The target is a DUF6265 domain-containing protein from Hyphomonadaceae.

Target sequence: MIRLTLCLLAFGACSTATHAEEADPNRLDWLTGCWQGDDGMTREVWSGSEDGYYFGYSVVLKDGHAVFFEQMRIDPAPLPVFNAYPRGNGPSAFPATSLSDARITFANPEHDFPQKIEYWREGDSLRALISKMDGSSPGAFNYTPCTDP

Starting minibinder: MKVRLKFKNEKVVKALKEYGYKITDNSLLVTVESEKQAKIIKNTFMKKYGLEEGVDIDIEILD

This is the structural model for those sequences.
Amino acid sequence: MIRLTLCLLAFGACSTATHAEEADPNRLDWLTGCWQGDDGMTREVWSGSEDGYYFGYSVVLKDGHAVFFEQMRIDPAPLPVFNAYPRGNGPSAFPATSLSDARITFANPEHDFPQKIEYWREGDSLRALISKMDGSSPGAFNYTPCTDP
Amino acid sequence: MKVRLKFKNEKVVKALKEYGYKITDNSLLVTVESEKQAKIIKNTFMKKYGLEEGVDIDIEILD
Repeated sequence: MIRLTLCLLAFGACSTATHAEEADPNRLDWLTGCWQGDDGMTREVWSGSEDGYYFGYSVVLKDGHAVFFEQMRIDPAPLPVFNAYPRGNGPSAFPATSLSDARITFANPEHDFPQKIEYWREGDSLRALISKMDGSSPGAFNYTPCTDP
Repeated sequence: MKVRLKFKNEKVVKALKEYGYKITDNSLLVTVESEKQAKIIKNTFMKKYGLEEGVDIDIEILD
């Protein structure tokens, strides 16, 4: 027997308005998953949201050996902040300067390289681009979902 | 669309800079898709830092 605690109609308006005005902690879920680069060497992995935090890592394997790795954390903050830990050193912080449903740009003009980090989805693919602020020295990454764990 | 968030509380500006935000002229610039998204960002700043619109934070659409 289901006991329905009837929330009377007179109470409905107050709670819904406050919730609609705040950032969705899942707004970057389009980034989540295991991503294999089309270079055959790069793998990037992003956790699901933990109260708006996303945790990740990137590794470059050459002939079965890691030649580079990086740990990352995106803080939910009012504008997300990308924290990079290349080879465990960091963080280097890159606040978001642009965001949409499936696209985000992070930037730190005071960093040596990269200064700008962009992610976006194209169908089942994840795209990434690193560069200087003016777009020079680009490094492009084209990812598809991993086929192995 | 470009949005300026202007912070009118120097303690908040200092905290934002220490966290890693790029603040110039007490302002933060961000590009978003809509006024709704801009309002959500503003409200999230207000909640996180205990800010009052018109007193501690203003928002301006630049284009």

All structures and binding outcomes here are computational predictions, and none has been measured.

Problem 1. The first trial makes three substitutions in the starting binder: T31P, T44Y and Y49L. T31 pairs its backbone with target T97 and L99, T44 hydrogen-bonds to the target's A23 backbone and rests on P78, and Y49 grazes P78. What happens to predicted binding?

Solution. It is greatly reduced, with no reliable bound arrangement, so the starting design remains the incumbent, the best so far. Proline lacks a backbone NH and may disrupt the strand pairing, but this trial cannot separate the three substitutions.

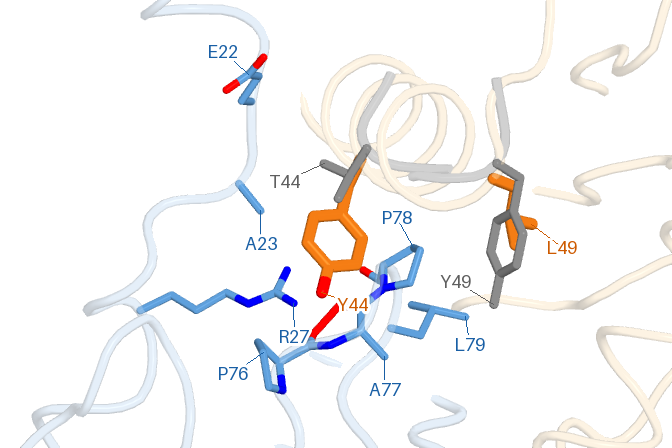
T44Y and Y49L overlaid on the incumbent's pose near target A23 and P78, with old side chains gray, new ones orange and target residues blue. The close-ups each come from a single predicted structure, whose polar contacts are dashed; only those that persist from model to model count as bonds in the text.

Problem 2. Binder I40, in the second helix, lies against target loop residues E21, E22 and A23. How does I40F fare?

Solution. The variant is expected to be a much weaker binder, and its position on the target is uncertain. A rigid aromatic ring may be too bulky where the helix meets this loop.

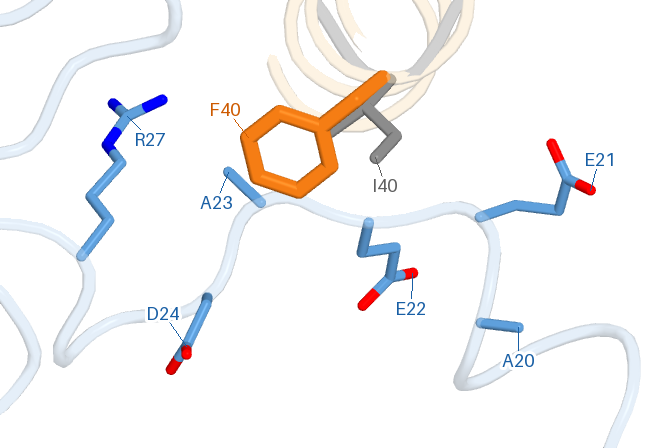
I40F overlaid on the incumbent's pose beside target E21, E22 and A23.

Problem 3. Binder K22 forms a salt bridge with target E110, while F45 contacts target P78 and L79, and Y49 brushes P78. What follows from K22R, F45M and Y49R together?

Solution. The modelled interface deteriorates sharply, leaving no dependable pose. Arginine keeps the charge at 22, but removing two aromatic rings near P78 could weaken the hydrophobic contact. No single substitution can be blamed.

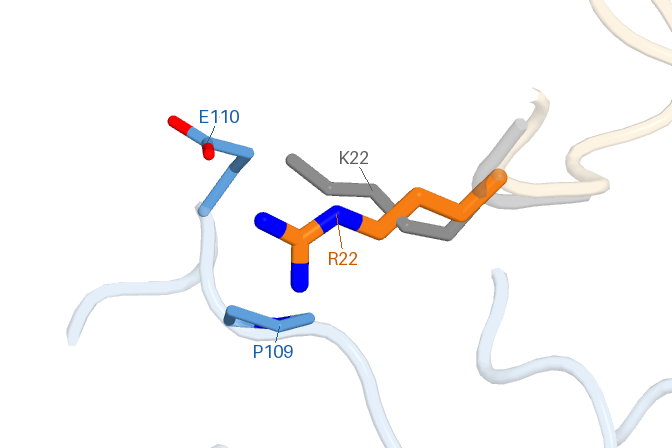
K22R with target P109 and E110.

Problem 4. In the binder's second helix, Q37 touches target L99 and hydrogen-bonds to its backbone. What is the effect of Q37Y?

Solution. The predicted effect is negative, and the variant cannot be placed with confidence. Tyrosine probably fits less readily beside the target strand than the slimmer, flexible glutamine.

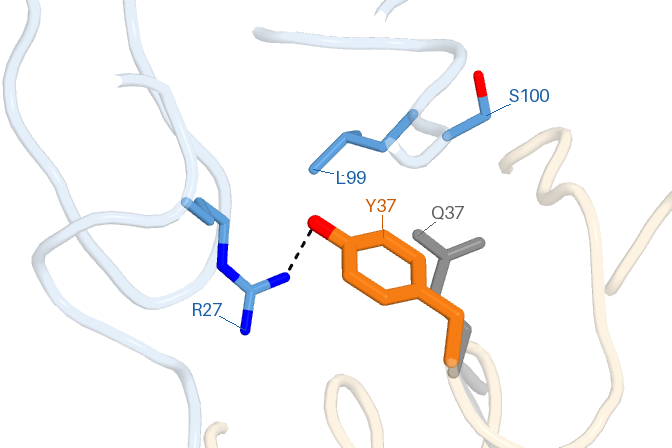
Q37Y with target R27, L99 and S100.

Problem 5. Binder K47, late in the same helix, lies against target E22 and forms a salt bridge with it. What does K47F do?

Solution. Predicted binding is strongly reduced, and no convincing complex emerges. A large hydrophobic ring is plausibly a poor neighbor for this acidic loop.

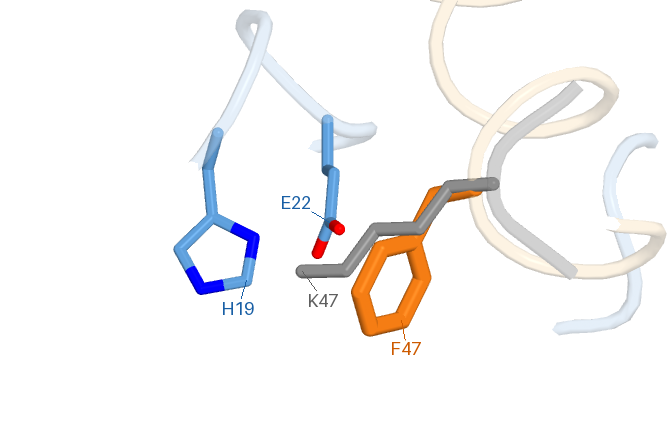
K47F with target H19 and E22.

Problem 6. Binder loop residue Y21 covers target L79, V81 and P95 and hydrogen-bonds to the L79 backbone. How does Y21I compare?

Solution. It is expected to be a weaker binder, without a well-defined pose. Isoleucine is hydrophobic, but probably lacks the reach and broad face with which tyrosine spans this patch.

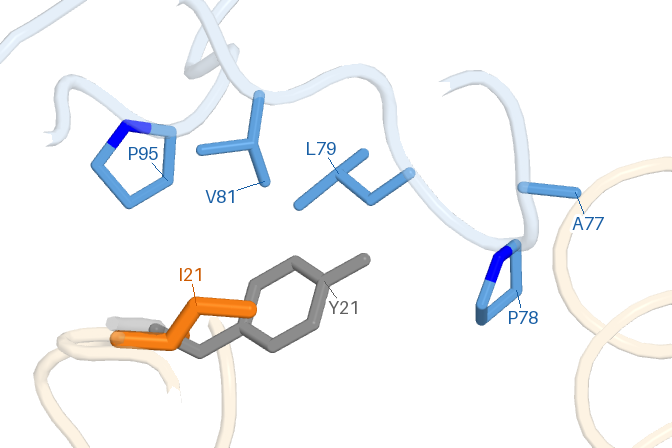
Y21I with target L79, V81 and P95.

Problem 7. The next trial makes F45V, at the binder helix position that sits against target P78 and L79. What is predicted?

Solution. The modelled interface deteriorates badly, and the binding arrangement becomes unclear. Valine is likely too short to cover these two nonpolar residues, and it also favors helices less.

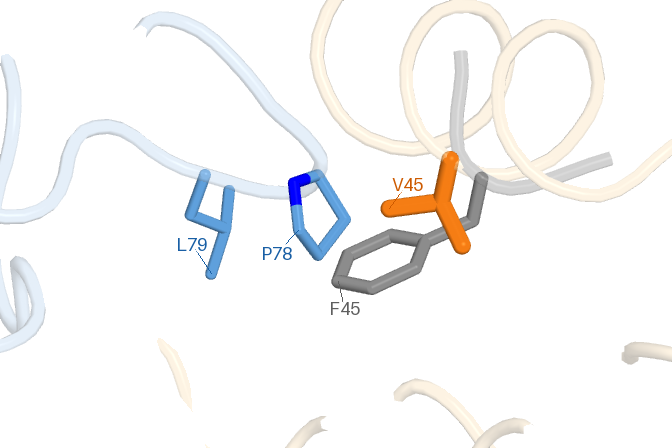
F45V with target P78 and L79.

Problem 8. L28, on the binder's second strand, makes only glancing contact with target L79. What comes of L28F?

Solution. Predicted binding is reduced, even though F28 now packs against target L79. The contacts do not explain the loss, but they show that a fuller contact need not make a better design.

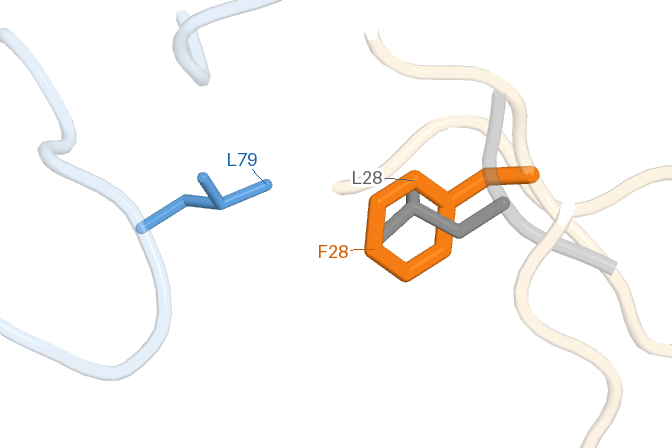
L28F with target L79.

Problem 9. Binder L28 skims target L79, E33 touches target S100 and lies near the like-charged D101, and K39 has no consistent partner. How do L28K, E33Q and K39R perform together?

Solution. The predicted effect is strongly negative, with no trustworthy pose. Any relief of repulsion at 33 may be outweighed by placing a charge near hydrophobic L79, though the individual effects are unknown.

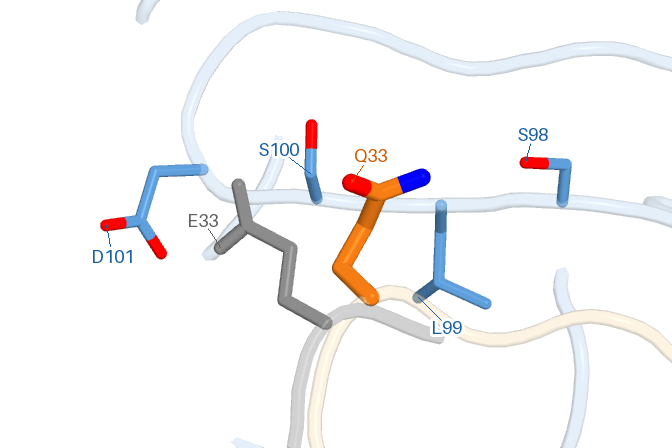
E33Q overlaid on the incumbent's pose near target S100 and D101.

Problem 10. Binder T44, in the second helix, hydrogen-bonds to the backbone of target A23 and contacts P78. What does T44A do on its own?

Solution. Predicted binding is improved, and this variant becomes the incumbent. A44 still contacts target P78, although the hydrogen bond is gone. Binder Q37 also stops packing against target L99, and binder K47 loses target E22, salt bridge included. Alanine suits a helix better than threonine, which is branched next to the backbone, and that may outweigh the lost contacts.

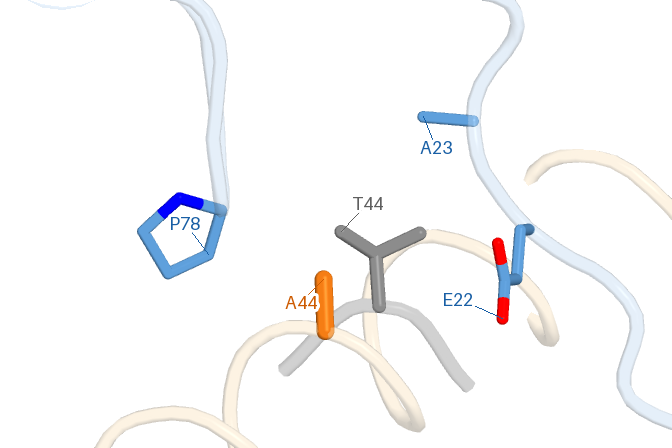
T44A with target E22, A23 and P78.

Problem 11. In the incumbent, Y21 contacts target L79, V81 and P95, L28 now leans on L79, and A44 meets P78. What results from Y21V, L28Q and A44L?

Solution. The variant is expected to be a far weaker binder, and no reliable pose is found. Shortening 21 and making 28 polar could both uncover the hydrophobic patch around L79. The leucine at 44 cannot be judged separately.

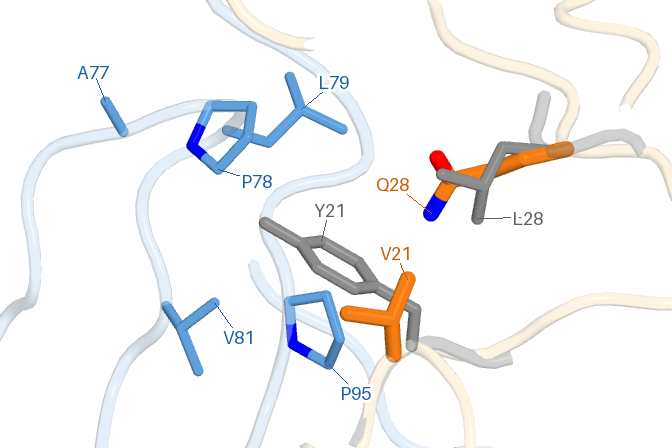
Y21V and L28Q overlaid on the incumbent's pose near target L79, V81 and P95.

Problem 12. Binder E33 touches target S100 and now hydrogen-bonds to the D101 backbone. Binder K36 has no regular partner, and I40 lies against target E21, E22 and A23. What is the combined effect of E33M, K36R and I40Q?

Solution. The modelled interface deteriorates. M33 contacts target S100 and D101 without the hydrogen bond, R36 grazes A20, and Q40 bonds to the E22 backbone while touching E22 and A23. Binder N43 picks up target E21, and binder K22 loses target N108 and E110. Giving up the polar contact at 33 or the hydrophobic side chain at 40 may be responsible, but neither is isolated.

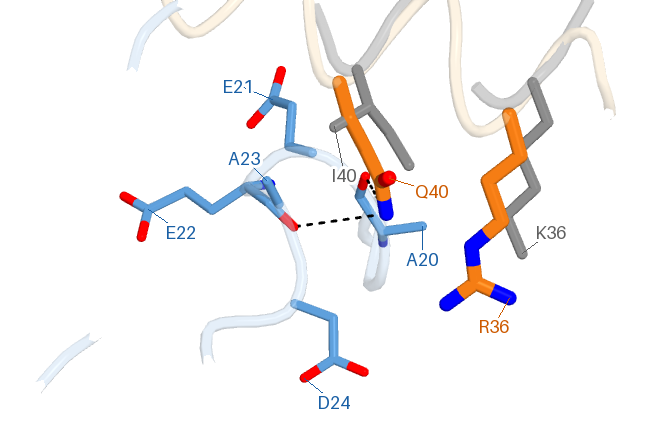
I40Q and K36R with target residues A20 to D24.

Problem 13. V30, on the binder's pairing strand, nestles against target L79 and T97. How does V30W fare?

Solution. Predicted binding is heavily reduced, and the binder has no clear placement. Tryptophan probably needs more room than this site offers and could push the paired strands apart.

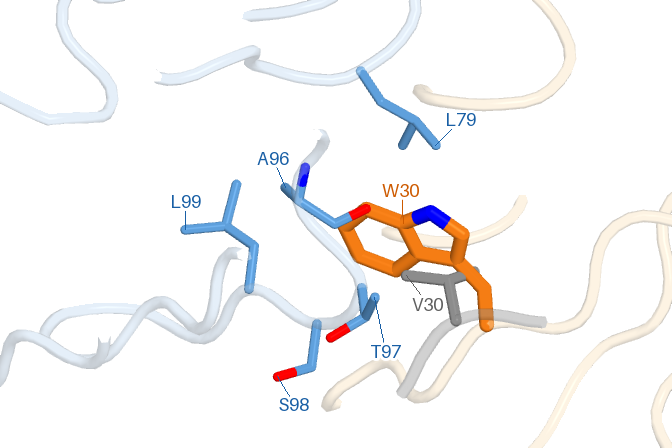
V30W with target L79 and T97.

Problem 14. In the incumbent, loop residue K22 hydrogen-bonds to target N108, contacts N108 and P109, and forms a salt bridge with E110. What is the effect of K22G?

Solution. The predicted effect is large and positive, so K22G joins T44A in the incumbent. G22 only brushes target P109. Binder Y19 loses its hydrogen bond to target D75 but gains contact with A93, binder Y21 loses both its bond and its packing with target L79, and binder K36 forms a salt bridge with target E21. Glycine may let the loop adopt a shape that seats the whole binder better, though the contacts alone do not explain so large a gain.

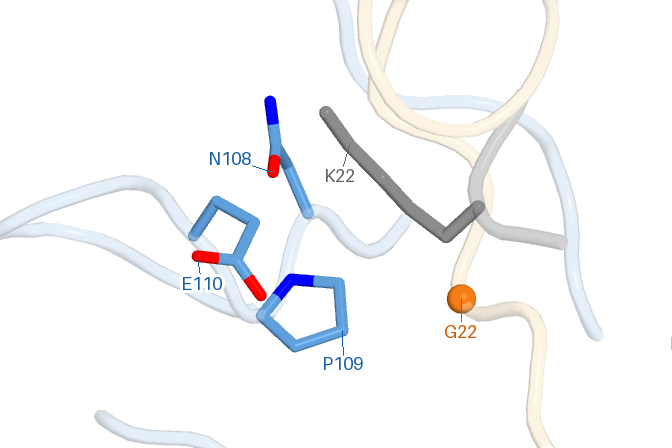
K22G with target N108, P109 and E110.

Problem 15. Binder T31 pairs with the backbone of target T97 and L99 and touches S98. Binder A44 contacts target P78, while I59, on the third strand, has no lasting target contact. What do T31S, A44Q and I59L do together?

Solution. The modelled interface improves, and all three are carried into the incumbent. S31 keeps the strand pairing and the S98 contact. Q44 keeps target P78 and adds a hydrogen bond to the E21 backbone, while L59 still has no steady partner. Binder Y21 regains target L79 as V30 loses it, and binder K47 meets target A20. Glutamine favors helices and can reach both target loops, which may help, but the credit belongs to the set.

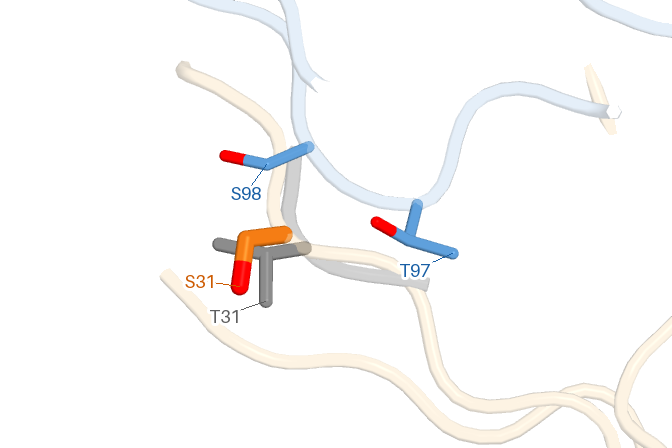
T31S with target T97 and S98.

Problem 16. Binder E33, in the loop after the pairing strand, contacts target S100 and hydrogen-bonds to the D101 backbone. What happens with E33H?

Solution. Predicted binding is much reduced. H33 makes only faint contact with target L99, S100 and D101. Binder Q44 loses its bond to target E21 and touches A77, target L79 passes from binder Y21 to V30, and binder K47 leaves target A20. Histidine apparently cannot reproduce glutamate's backbone bond, and the binder may shift as a result.

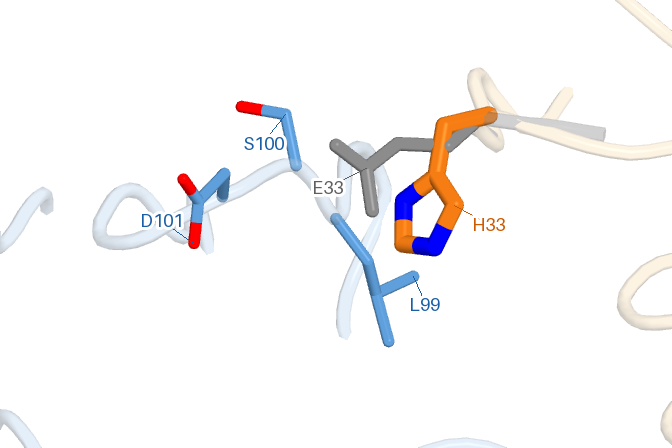
E33H with target L99, S100 and D101.

Problem 17. Binder Q44 hydrogen-bonds to the backbone of target E21 and rests on P78. How does Q44G compare?

Solution. It is expected to be a much weaker binder. G44 loses the hydrogen bond and hardly reaches target P78. Again, binder V30 replaces Y21 on target L79, and binder K47 loses target A20. Since alanine served without a hydrogen bond, the likelier costs are the lost P78 packing and glycine's tendency to destabilize helices.

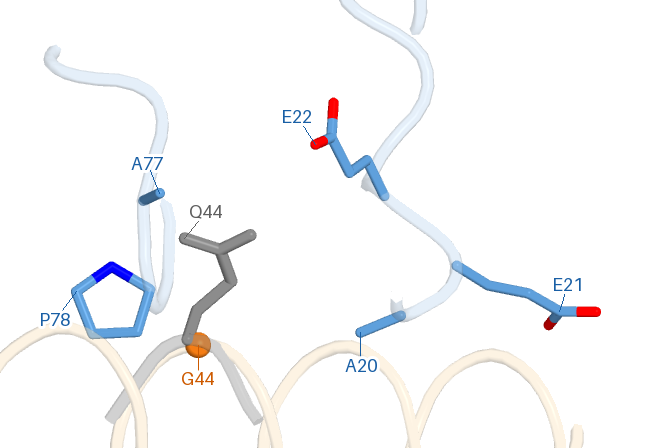
Q44G with target E21, A77 and P78.

Problem 18. This trial makes E33P, replacing the binder glutamate that touches target S100 and bonds to the D101 backbone. What is predicted?

Solution. The predicted effect is negative, and the incumbent stands. P33 packs against target L99 instead, with the same changes at binder Y21, V30 and K47 as in the previous trial. Proline's side chain cannot hydrogen-bond, and its nonpolar contact seems not to compensate.

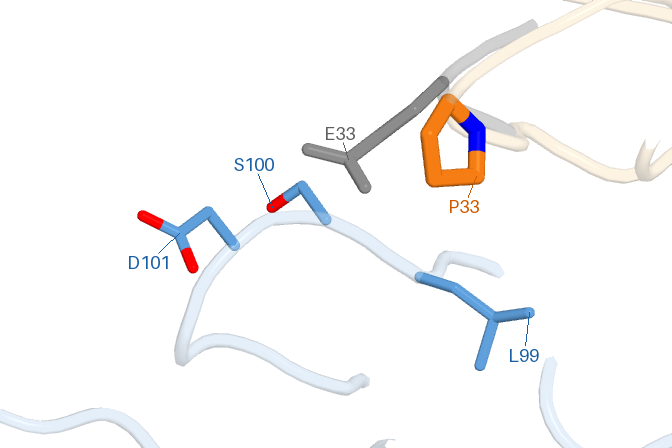
E33P with target L99, S100 and D101.

The best design overall comes from trial 15 and differs from the start by K22G, T31S, T44Q and I59L. It is expected to be a much stronger binder than the starting design, and its interface is modelled with confidence.

Final sequence: MKVRLKFKNEKVVKALKEYGYGITDNSLLVSVESEKQAKIIKNQFMKKYGLEEGVDIDLEILD

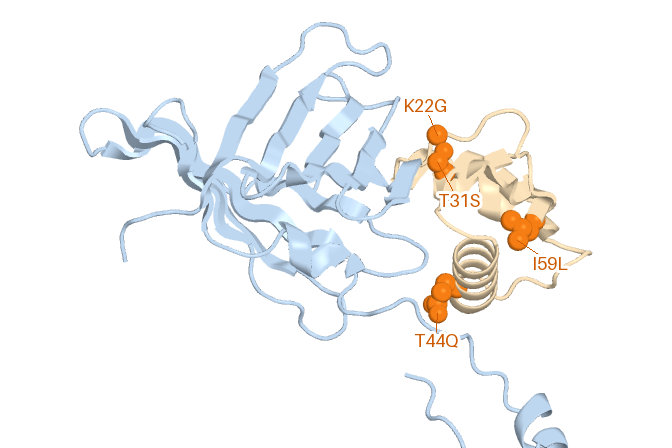
The final complex, with the target pale blue, the binder pale orange and side chains that differ from the start shown as orange spheres.

The predictions favor a binder that pairs a strand with target T97 to L99, using serine or threonine at 31 and a compact valine at 30. Just beyond, glutamate at 33 bonds to the target's D101 backbone and is preferred to histidine or proline, despite the nearby negative charge. The target's nonpolar surface at P78, L79, V81, A93 and P95 is covered by binder Y19, Y21, I41 and F45, with K48 also against P78. Aromatic rings are favored at 21 and 45.

Along the target's A20 to A23 loop, the favored helix presents I40 for packing, K36 for a salt bridge with target E21, and K47 beside target A20. Position 44 appears to need a helix-friendly side chain that reaches target P78, such as alanine or glutamine. Glycine is disfavored there, but strongly favored over lysine at loop position 22, even at the cost of a salt bridge. The predictions argue against introducing aromatic bulk at binder positions 28, 30, 37, 40 and 47, and against proline in the pairing strand, although that was tried only in combination.